A methionine at the very start of the chain, an oily side chain on a loop, marked one end of the site on the target, a halobacterial output domain-containing protein from Thermoproteus. Most of the remaining site lay on β-strands, where hydrophobic and charged residues were mixed. The binder was an 88-residue minibinder.

Target sequence, possibly one domain of the protein: MEPRPIYDVTDEGDREEAAGFLAEGIDGFALSIPEDLDLTEVEDLFRRTGAARVTVDASLWPREISVETDTARYVLRKVEEGVYRVERLT

Starting binder: EEVEEITLEELLNYVRNEDEELYEEVEDLVRELVEEKGGRVFKVTEDGEDRYLVRATFTDDNGNEVLFYIVFLPDGSVEQFYRVTPPQ

The predicted pose of the binder on its target:
């Protein structure tokens, strides 16, 4: 059981680092997402993985946020207020 | 969503009753976070399901602020997360 980092989606450096891990196929870390954030910064994070298209679906918010790119599908599952675990589904 | 602060003993009793192997794996860490790092324990109920959180904020040996979570999820899994913030 190894602790995983939390990346703040409002911080560009954190978006770059998190996207780098996702591009390498590494998931299971967390994202800090403020409740008041429009999801543009979440979209930017996933574009930094190299994806050409990113669709963010927050219809199940606050329990989860679904992200679909041209290369993969992800779910962000709430583990704590404003903190979401990233899981790659495909 | 309902949040209730609970005691360390309440959490540890819950974990031991649900999964003795998990209890043995996490007891020392949970005790350290609560007793030595000032961590607090919460029971969160959402849609009739419970999850448990240990949340600690402390300063490491380099002066960094560390935020540490342990999350006991309704499916019986446990996640640990951290964030390190430099002192500047």
């Amino acid at each position: 059981m190894e602790p995983r980092p939390i990346y703040d989606v409002t911080d560009e450096g954190d978006r770059e680092e998190a996207a780098g891990f996702l591009a390498e196929g590494i998931d299971g870390f967390a994202l800090s997402i403020p409740e008041d954030l429009d999801l543009t910064e979440v979209e930017d994070l996933f574009r930094r993985t190299g994806a050409a298209r990113v669709t963010v679906d927050a219809s199940l918010w606050p329990r989860e946020i679904s992200v679909e790119t041209d290369t993969a599908r992800y779910v962000l599952r709430k583990v704590e207020e404003g903190v979401y675990r990233v899981e790659r589904l495909t | 969503e309902e949040v209730e602060e609970i005691t360390l003993e309440e959490l540890l009793n819950y974990v031991r009753n649900e999964d003795e192997e998990l209890y043995e794996e996490v007891e020392d860490l949970v005790r350290e976070l609560v007793e030595e790092k000032g961590g607090r324990v919460f029971k969160v109920t959402e849609d009739g399901e419970d999850r448990y959180l240990v949340r600690a904020t402390f300063t490491d040996d380099n002066g960094n602020e560390v935020l540490f979570y342990i999350v006991f999820l309704p499916d019986g899994s446990v996640e640990q997360f951290y964030r390190v913030t430099p002192p500047q």

Every structure and outcome described here was computed, and none was verified in the laboratory. Each mutant was made from the best design so far, the incumbent, and compared with it.

At the start, the binder's fifth strand paired with the target's N-terminal strand, with binder Q80 and Y82 making backbone hydrogen bonds to target R4, and Y82 another to target I6. Between them, binder F81 lay against a patch that included target I6, F29 and A30. The binder's third and fourth strands met the target around V79 and E80, and binder E1, D47 and E79 formed salt bridges with target K78, R63 and R85, respectively.

The first mutant, R51Y in the binder's third strand, ranked lower than the starting design. The arginine had hydrogen-bonded to the backbone of target V79, although it sat near the like charge of target K78. With tyrosine there, the binder could not be placed reliably on the target, so there were no new contacts to interpret.

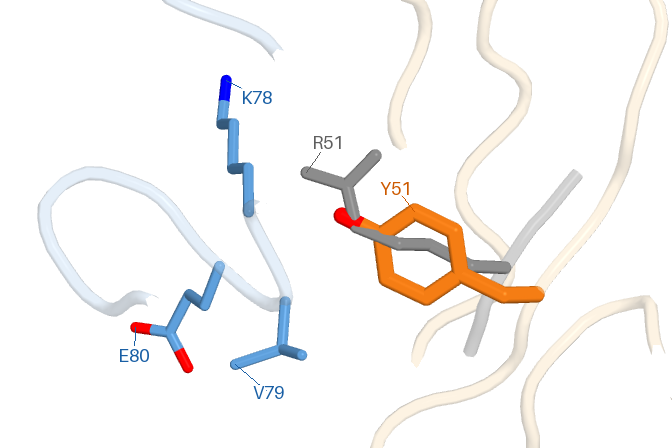
Binder mutation R51Y, with the old side chain in gray, the new one in orange, and target K78, V79 and E80 in blue. Dashes in these pictures mark polar contacts in a single prediction; a bond that most other predictions lack is treated as absent in the text.

Combining R51Y with Q80M in the fifth strand left the rank about level with the start, which remained the incumbent. Here the tyrosine kept the hydrogen bond to the backbone of target V79 without placing a positive charge near target K78. The methionine preserved the strand pairing and touched target E2 as well as M1 and P3. Q80M appeared to offset the cost of R51Y.

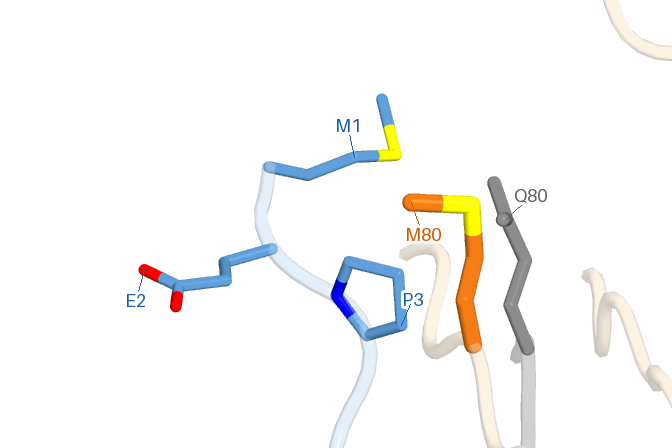
Binder mutation Q80M beside target M1, E2 and P3.

V78W, also in the fifth strand, was expected to reduce affinity. Both valine and tryptophan lay against target M1, but in the mutant, binder E25, V26 and Q80 no longer packed against that methionine. The large indole may have displaced it from its other partners, and a new salt bridge from binder E79 to target R4 did not compensate.

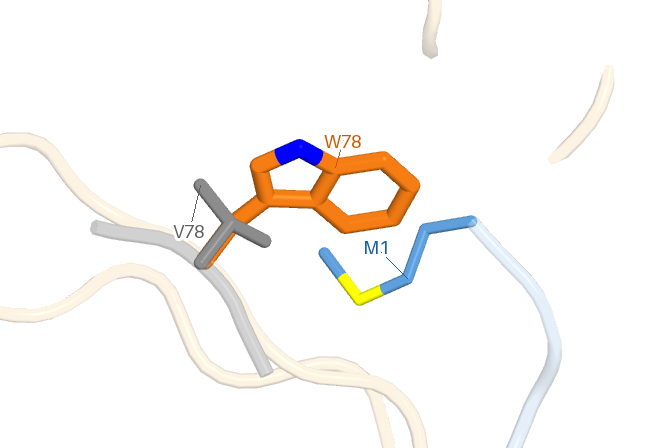
Binder mutation V78W beside target M1.

Q80M alone ranked higher and became the incumbent. Like the glutamine, the methionine rested on target M1 and P3 and made a backbone hydrogen bond to target R4, while binder E25 lost its contact with M1. With no contact gained, a plausible explanation was the removal of a polar amide from nonpolar surroundings, where shedding its water would be costly.

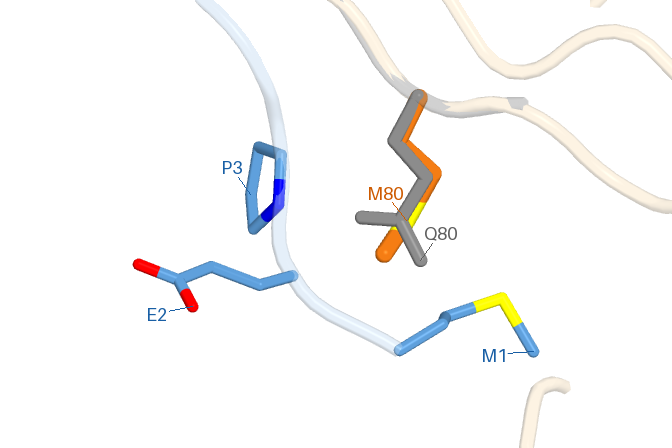
Binder mutation Q80M with target M1, E2 and P3.

The predicted effect of L53Y, in the third strand, was negative. Tyrosine lay against target E80 as leucine had, and that glutamate gained a salt bridge from binder R55 and a hydrogen bond from binder Y69. However, packing was lost between binder F81 and target V79, and between binder D47 and target R63. The polar gains may have been worth less than the lost packing.

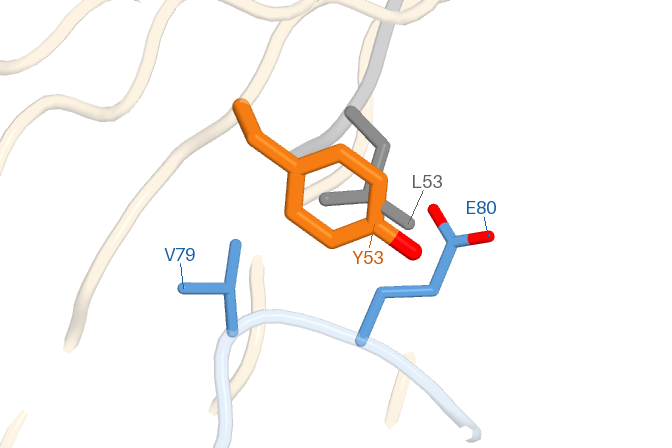
Binder mutation L53Y beside target V79 and E80.

M80G made little difference to the rank, and the methionine stayed. Glycine gave up the packing against target M1 and P3 but kept the backbone bond to target R4, while binder E25 and I70 picked up contacts with M1. That the side chain could be dropped suggested that the earlier gain owed more to losing glutamine than to acquiring methionine.

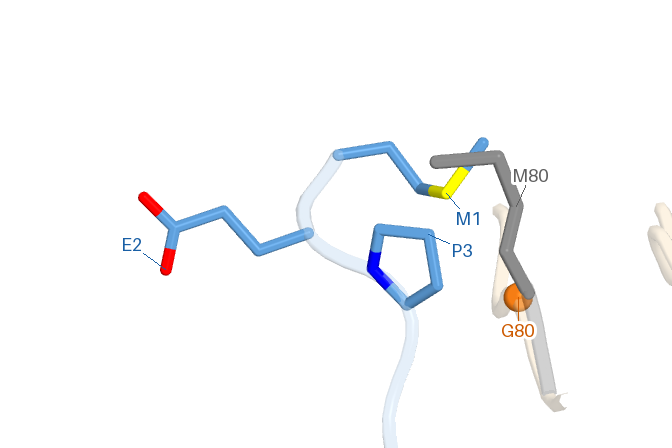
Binder mutation M80G with target M1, E2 and P3.

R51W was expected to enhance affinity greatly, and it joined Q80M in the incumbent. Tryptophan packed against target V79, replacing the arginine's hydrogen bond to that residue's backbone and removing the like charge near target K78. The pose also adjusted, as binder L53 moved from target E80 to V79 and binder R55 formed a salt bridge with target E80. Since tyrosine had also removed the charge without benefit, the fit of the broader indole against the valine was the likelier cause.

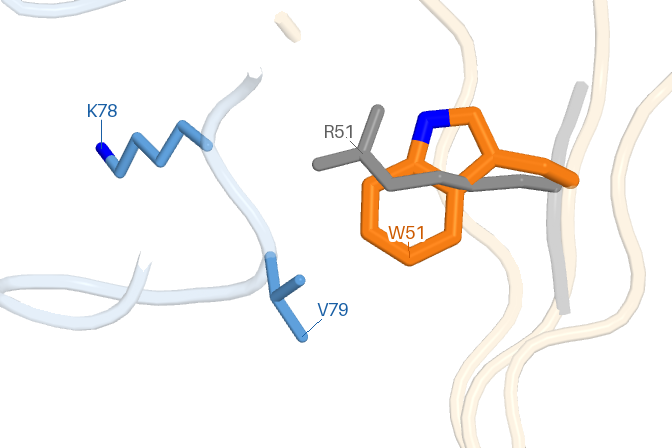
Binder mutation R51W near target K78 and V79, with the old binder laid onto the new pose.

D47W, in a binder loop, ranked far lower. The aspartate's salt bridge to target R63 gave way to packing of the indole against that arginine. Binder W51 and Y69 both lost contact with target V79, and binder L73 with target R85. An aromatic ring can stack favorably on arginine, but here the exchange seemed to disturb the seating of the neighboring strands.

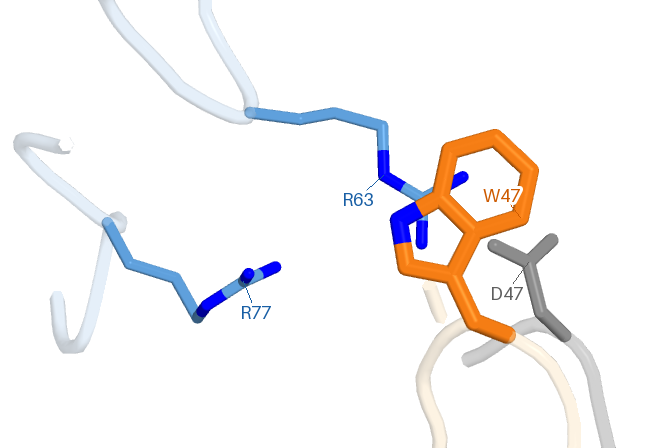
Binder mutation D47W with target R63 and R77.

For N17E, in the binder's first helix, the predicted effect was neutral, and the mutation was not kept. Neither asparagine nor glutamate made lasting contact with the target, so the new charge had no evident partner.

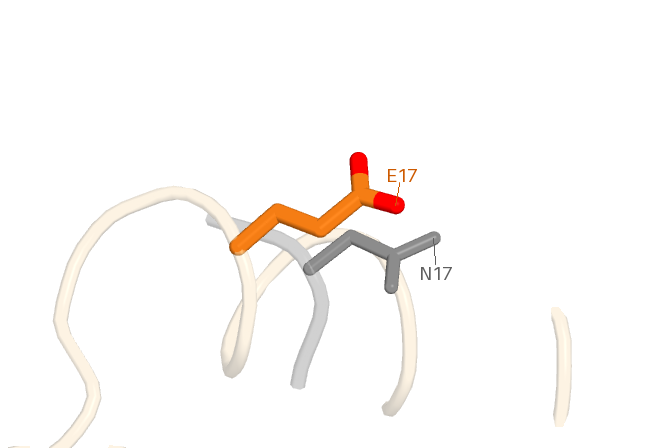
Binder mutation N17E, with no target residue near enough to be drawn.

R40E, in the second strand, ranked about the same as the incumbent and did not replace it. The position had no stable contact with the target before or after the charge reversal. Binder E46 came to rest against target R63, without apparent benefit.

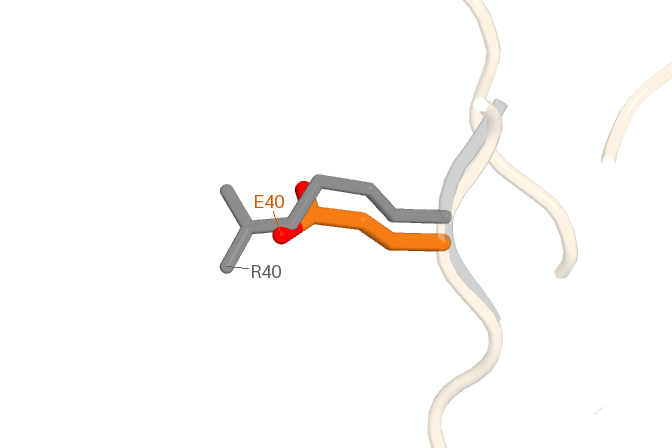
Binder mutation R40E, with no target residue close enough to show.

Together, R40E and L53Y ranked higher, and both were carried forward. Binder E40 still made no lasting target contact, whereas Y53 kept the leucine's packing against target V79 and added both packing and a hydrogen bond to target E80. Binder E46 also gained a salt bridge to target R63. Tyrosine seemed suited to this spot, offering a ring to the valine and a hydroxyl to the glutamate. Yet L53Y had ranked lower before R51W and R40E were present, so its value evidently depended on context. The pose adopted with W51 may have been responsible, although a contribution from R40E could not be excluded.

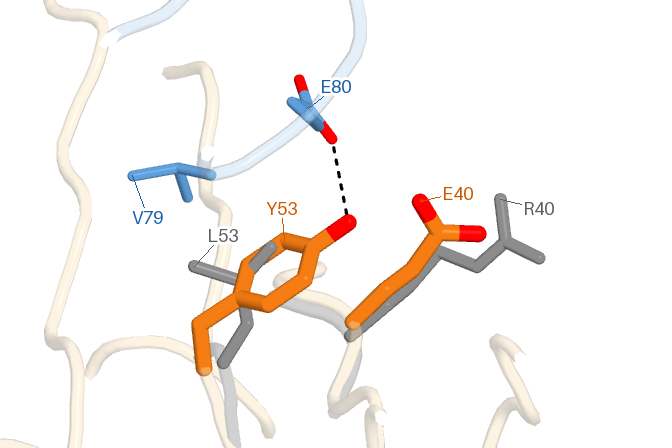
Binder mutations L53Y and R40E, with target V79 and E80.

Y82M, in the fifth strand, was expected to leave affinity about unchanged and was not adopted. The tyrosine had covered target P3, R4 and P5. Methionine packed only against P3, but both backbone hydrogen bonds, to target R4 and I6, survived. As at binder position 80, the main chain appeared to matter more than the extent of side-chain contact.

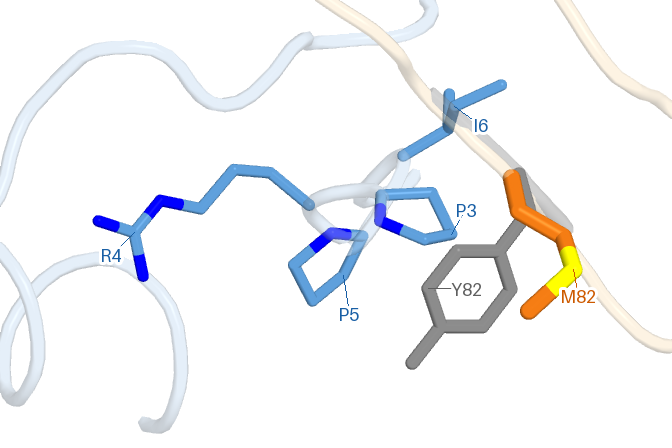
Binder mutation Y82M along target P3, R4, P5 and I6.

With V78L the rank hardly moved, and the incumbent stood. Leucine touched target M1 as valine had, and nothing shifted elsewhere. The position thus accepted a slightly larger aliphatic side chain, consistent with bulk having been the trouble with tryptophan.

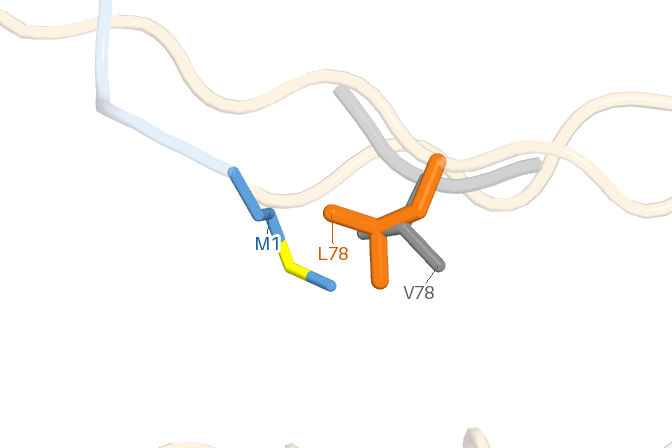
Binder mutation V78L beside target M1.

V15I, in the first helix, had a neutral predicted effect and was set aside. It added one carbon at a position where neither side chain steadily engaged the target.

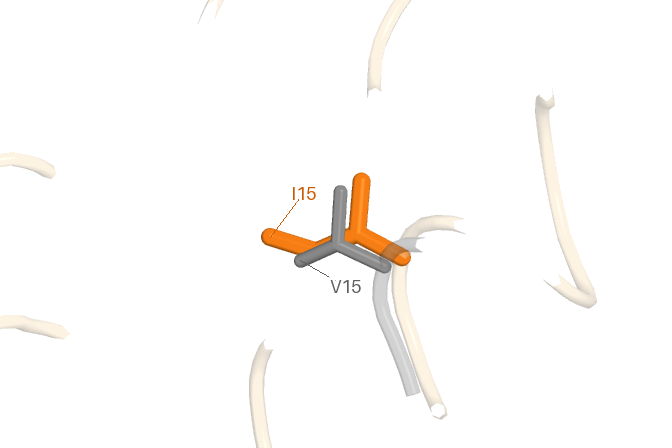
Binder mutation V15I, with no target residue near enough to appear.

R83K, in the fifth strand, ranked level with the incumbent, which was retained. Lysine kept the arginine's contact with target I6 but lost its hydrogen bond to target S32, suggesting that this bond contributed little.

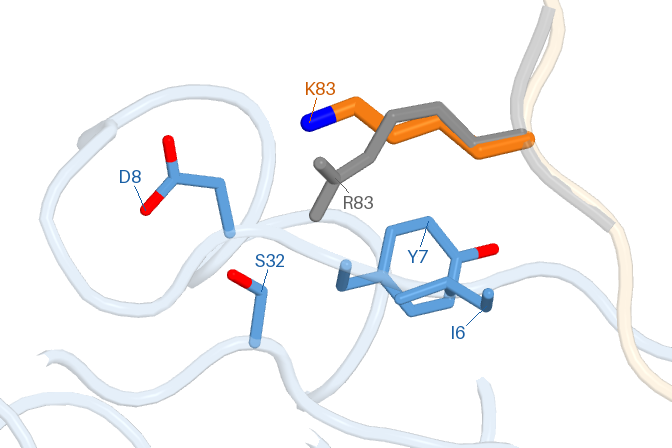
Binder mutation R83K with target I6, Y7, D8 and S32.

At the same position, R83F was expected to make little difference to affinity, and the arginine again stayed. Phenylalanine also lay against target I6 without bonding to target S32. Positive charge therefore seemed dispensable here, and what all three side chains shared was hydrocarbon surface for the isoleucine.

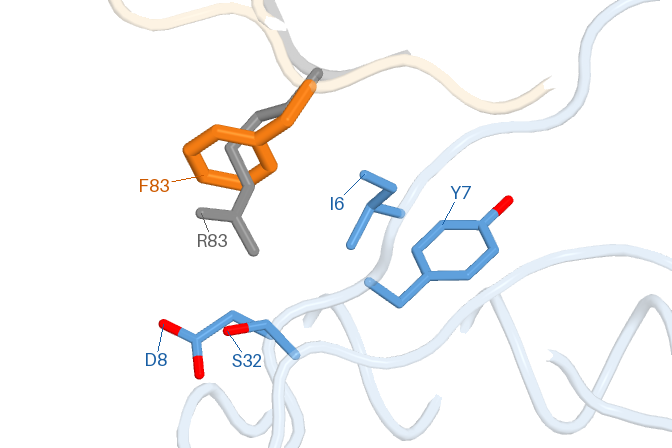
Binder mutation R83F with target I6, Y7, D8 and S32.

The fourth-strand mutant L73A ranked lower. Leucine had leaned on target R85, whereas alanine made no stable contact, and the binder settled differently. Its W51 left target V79 for R85 and E87, and its E46 and D47 lost their salt bridges to target R63, with E46 turning to target R77. The leucine may have acted as a brace for contacts well beyond its own.

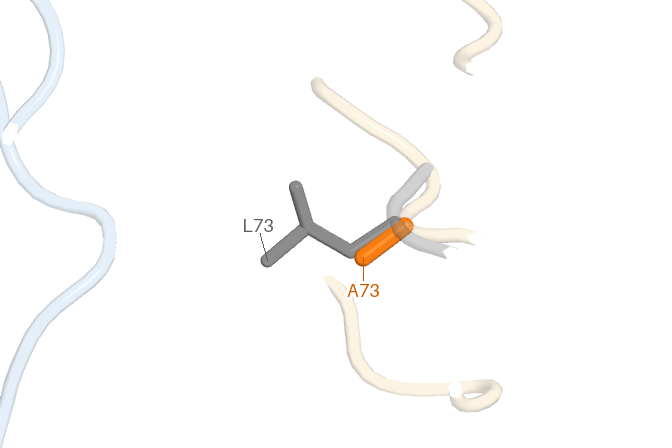
Binder mutation L73A, with the old binder laid onto the new pose and no target residue close enough to be drawn.

For D47S combined with L73F, the predicted effect was strongly negative. Serine lost the salt bridge to target R63, while phenylalanine maintained contact with target R85. Binder W51, Y53 and Y69 all came away from target V79. The resemblance to D47W made the missing aspartate a suspect, but neither mutation was tried alone, and the larger ring at position 73 could also have shifted the pose.

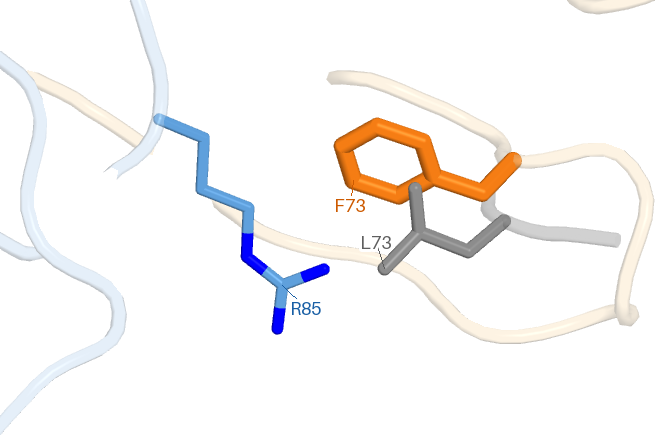
Binder mutation L73F beside target R85.

Y69E, in the fourth strand, was expected to reduce affinity sharply. The tyrosine had packed against target I6, V79, E80 and V83 and hydrogen-bonded to E80. Glutamate kept none of this and set a negative charge beside that same target glutamate. Binder W51 and Y53 also lost target V79, and binder E49 replaced D47 as the partner of target R63. Lost hydrophobic packing and charge repulsion probably acted together.

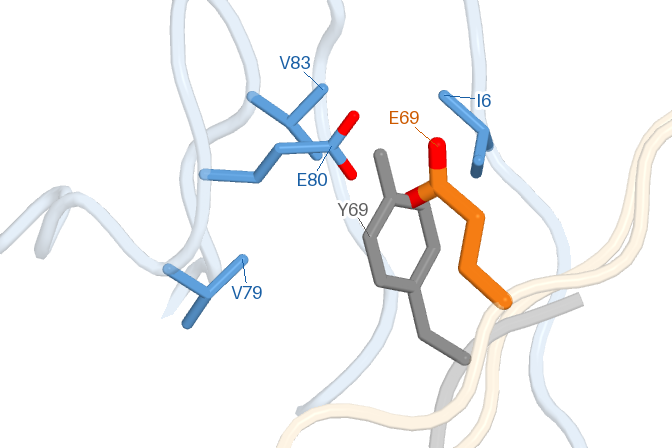
Binder mutation Y69E among target I6, V79, E80 and V83.

The best design overall carried R40E, R51W, L53Y and Q80M. It ranked far higher than the start, and its interface was predicted with confidence.

Final binder: EEVEEITLEELLNYVRNEDEELYEEVEDLVRELVEEKGGEVFKVTEDGEDWYYVRATFTDDNGNEVLFYIVFLPDGSVEMFYRVTPPQ

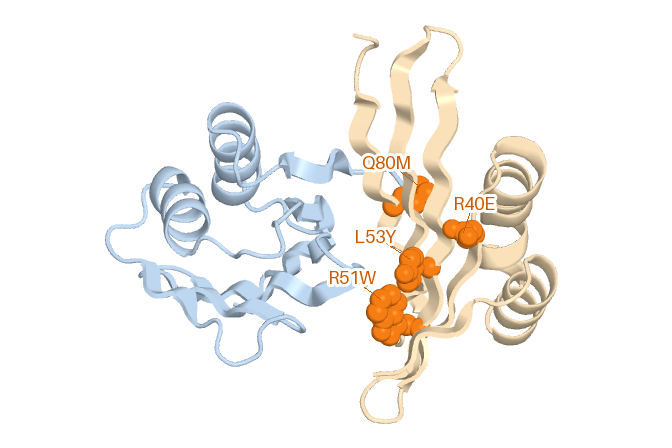
The final complex, with the target in pale blue, the binder in pale orange, and the side chains that differ from the start as orange spheres.

Taken together, the predictions favored a binder that paired a strand with target R4 and I6 and gathered aromatic side chains around target V79. That cluster did best with tryptophan at binder position 51, tyrosine at 69 and, in the presence of W51 and E40, tyrosine at 53. Both tyrosines also hydrogen-bonded to target E80, which binder R55 met with an opposite charge. Around the cluster, the predictions favored aspartate at binder position 47 for target R63 and leucine at 73 against target R85. Binder F81 covered target I6, F29 and A30, although no mutant tested its importance.

Along the paired strand, the predicted requirements were looser. Binder position 80 did better with methionine or glycine than with glutamine, 82 accepted tyrosine or methionine, 83 accepted arginine, lysine or phenylalanine, and 78 accepted valine or leucine. The predictions disfavored tryptophan at 78 or 47, tyrosine at 51, alanine at 73 and a negative charge at 69. Above all, they argued against changes that drew the aromatic cluster away from target V79, a loss shared by every mutant that ranked far lower.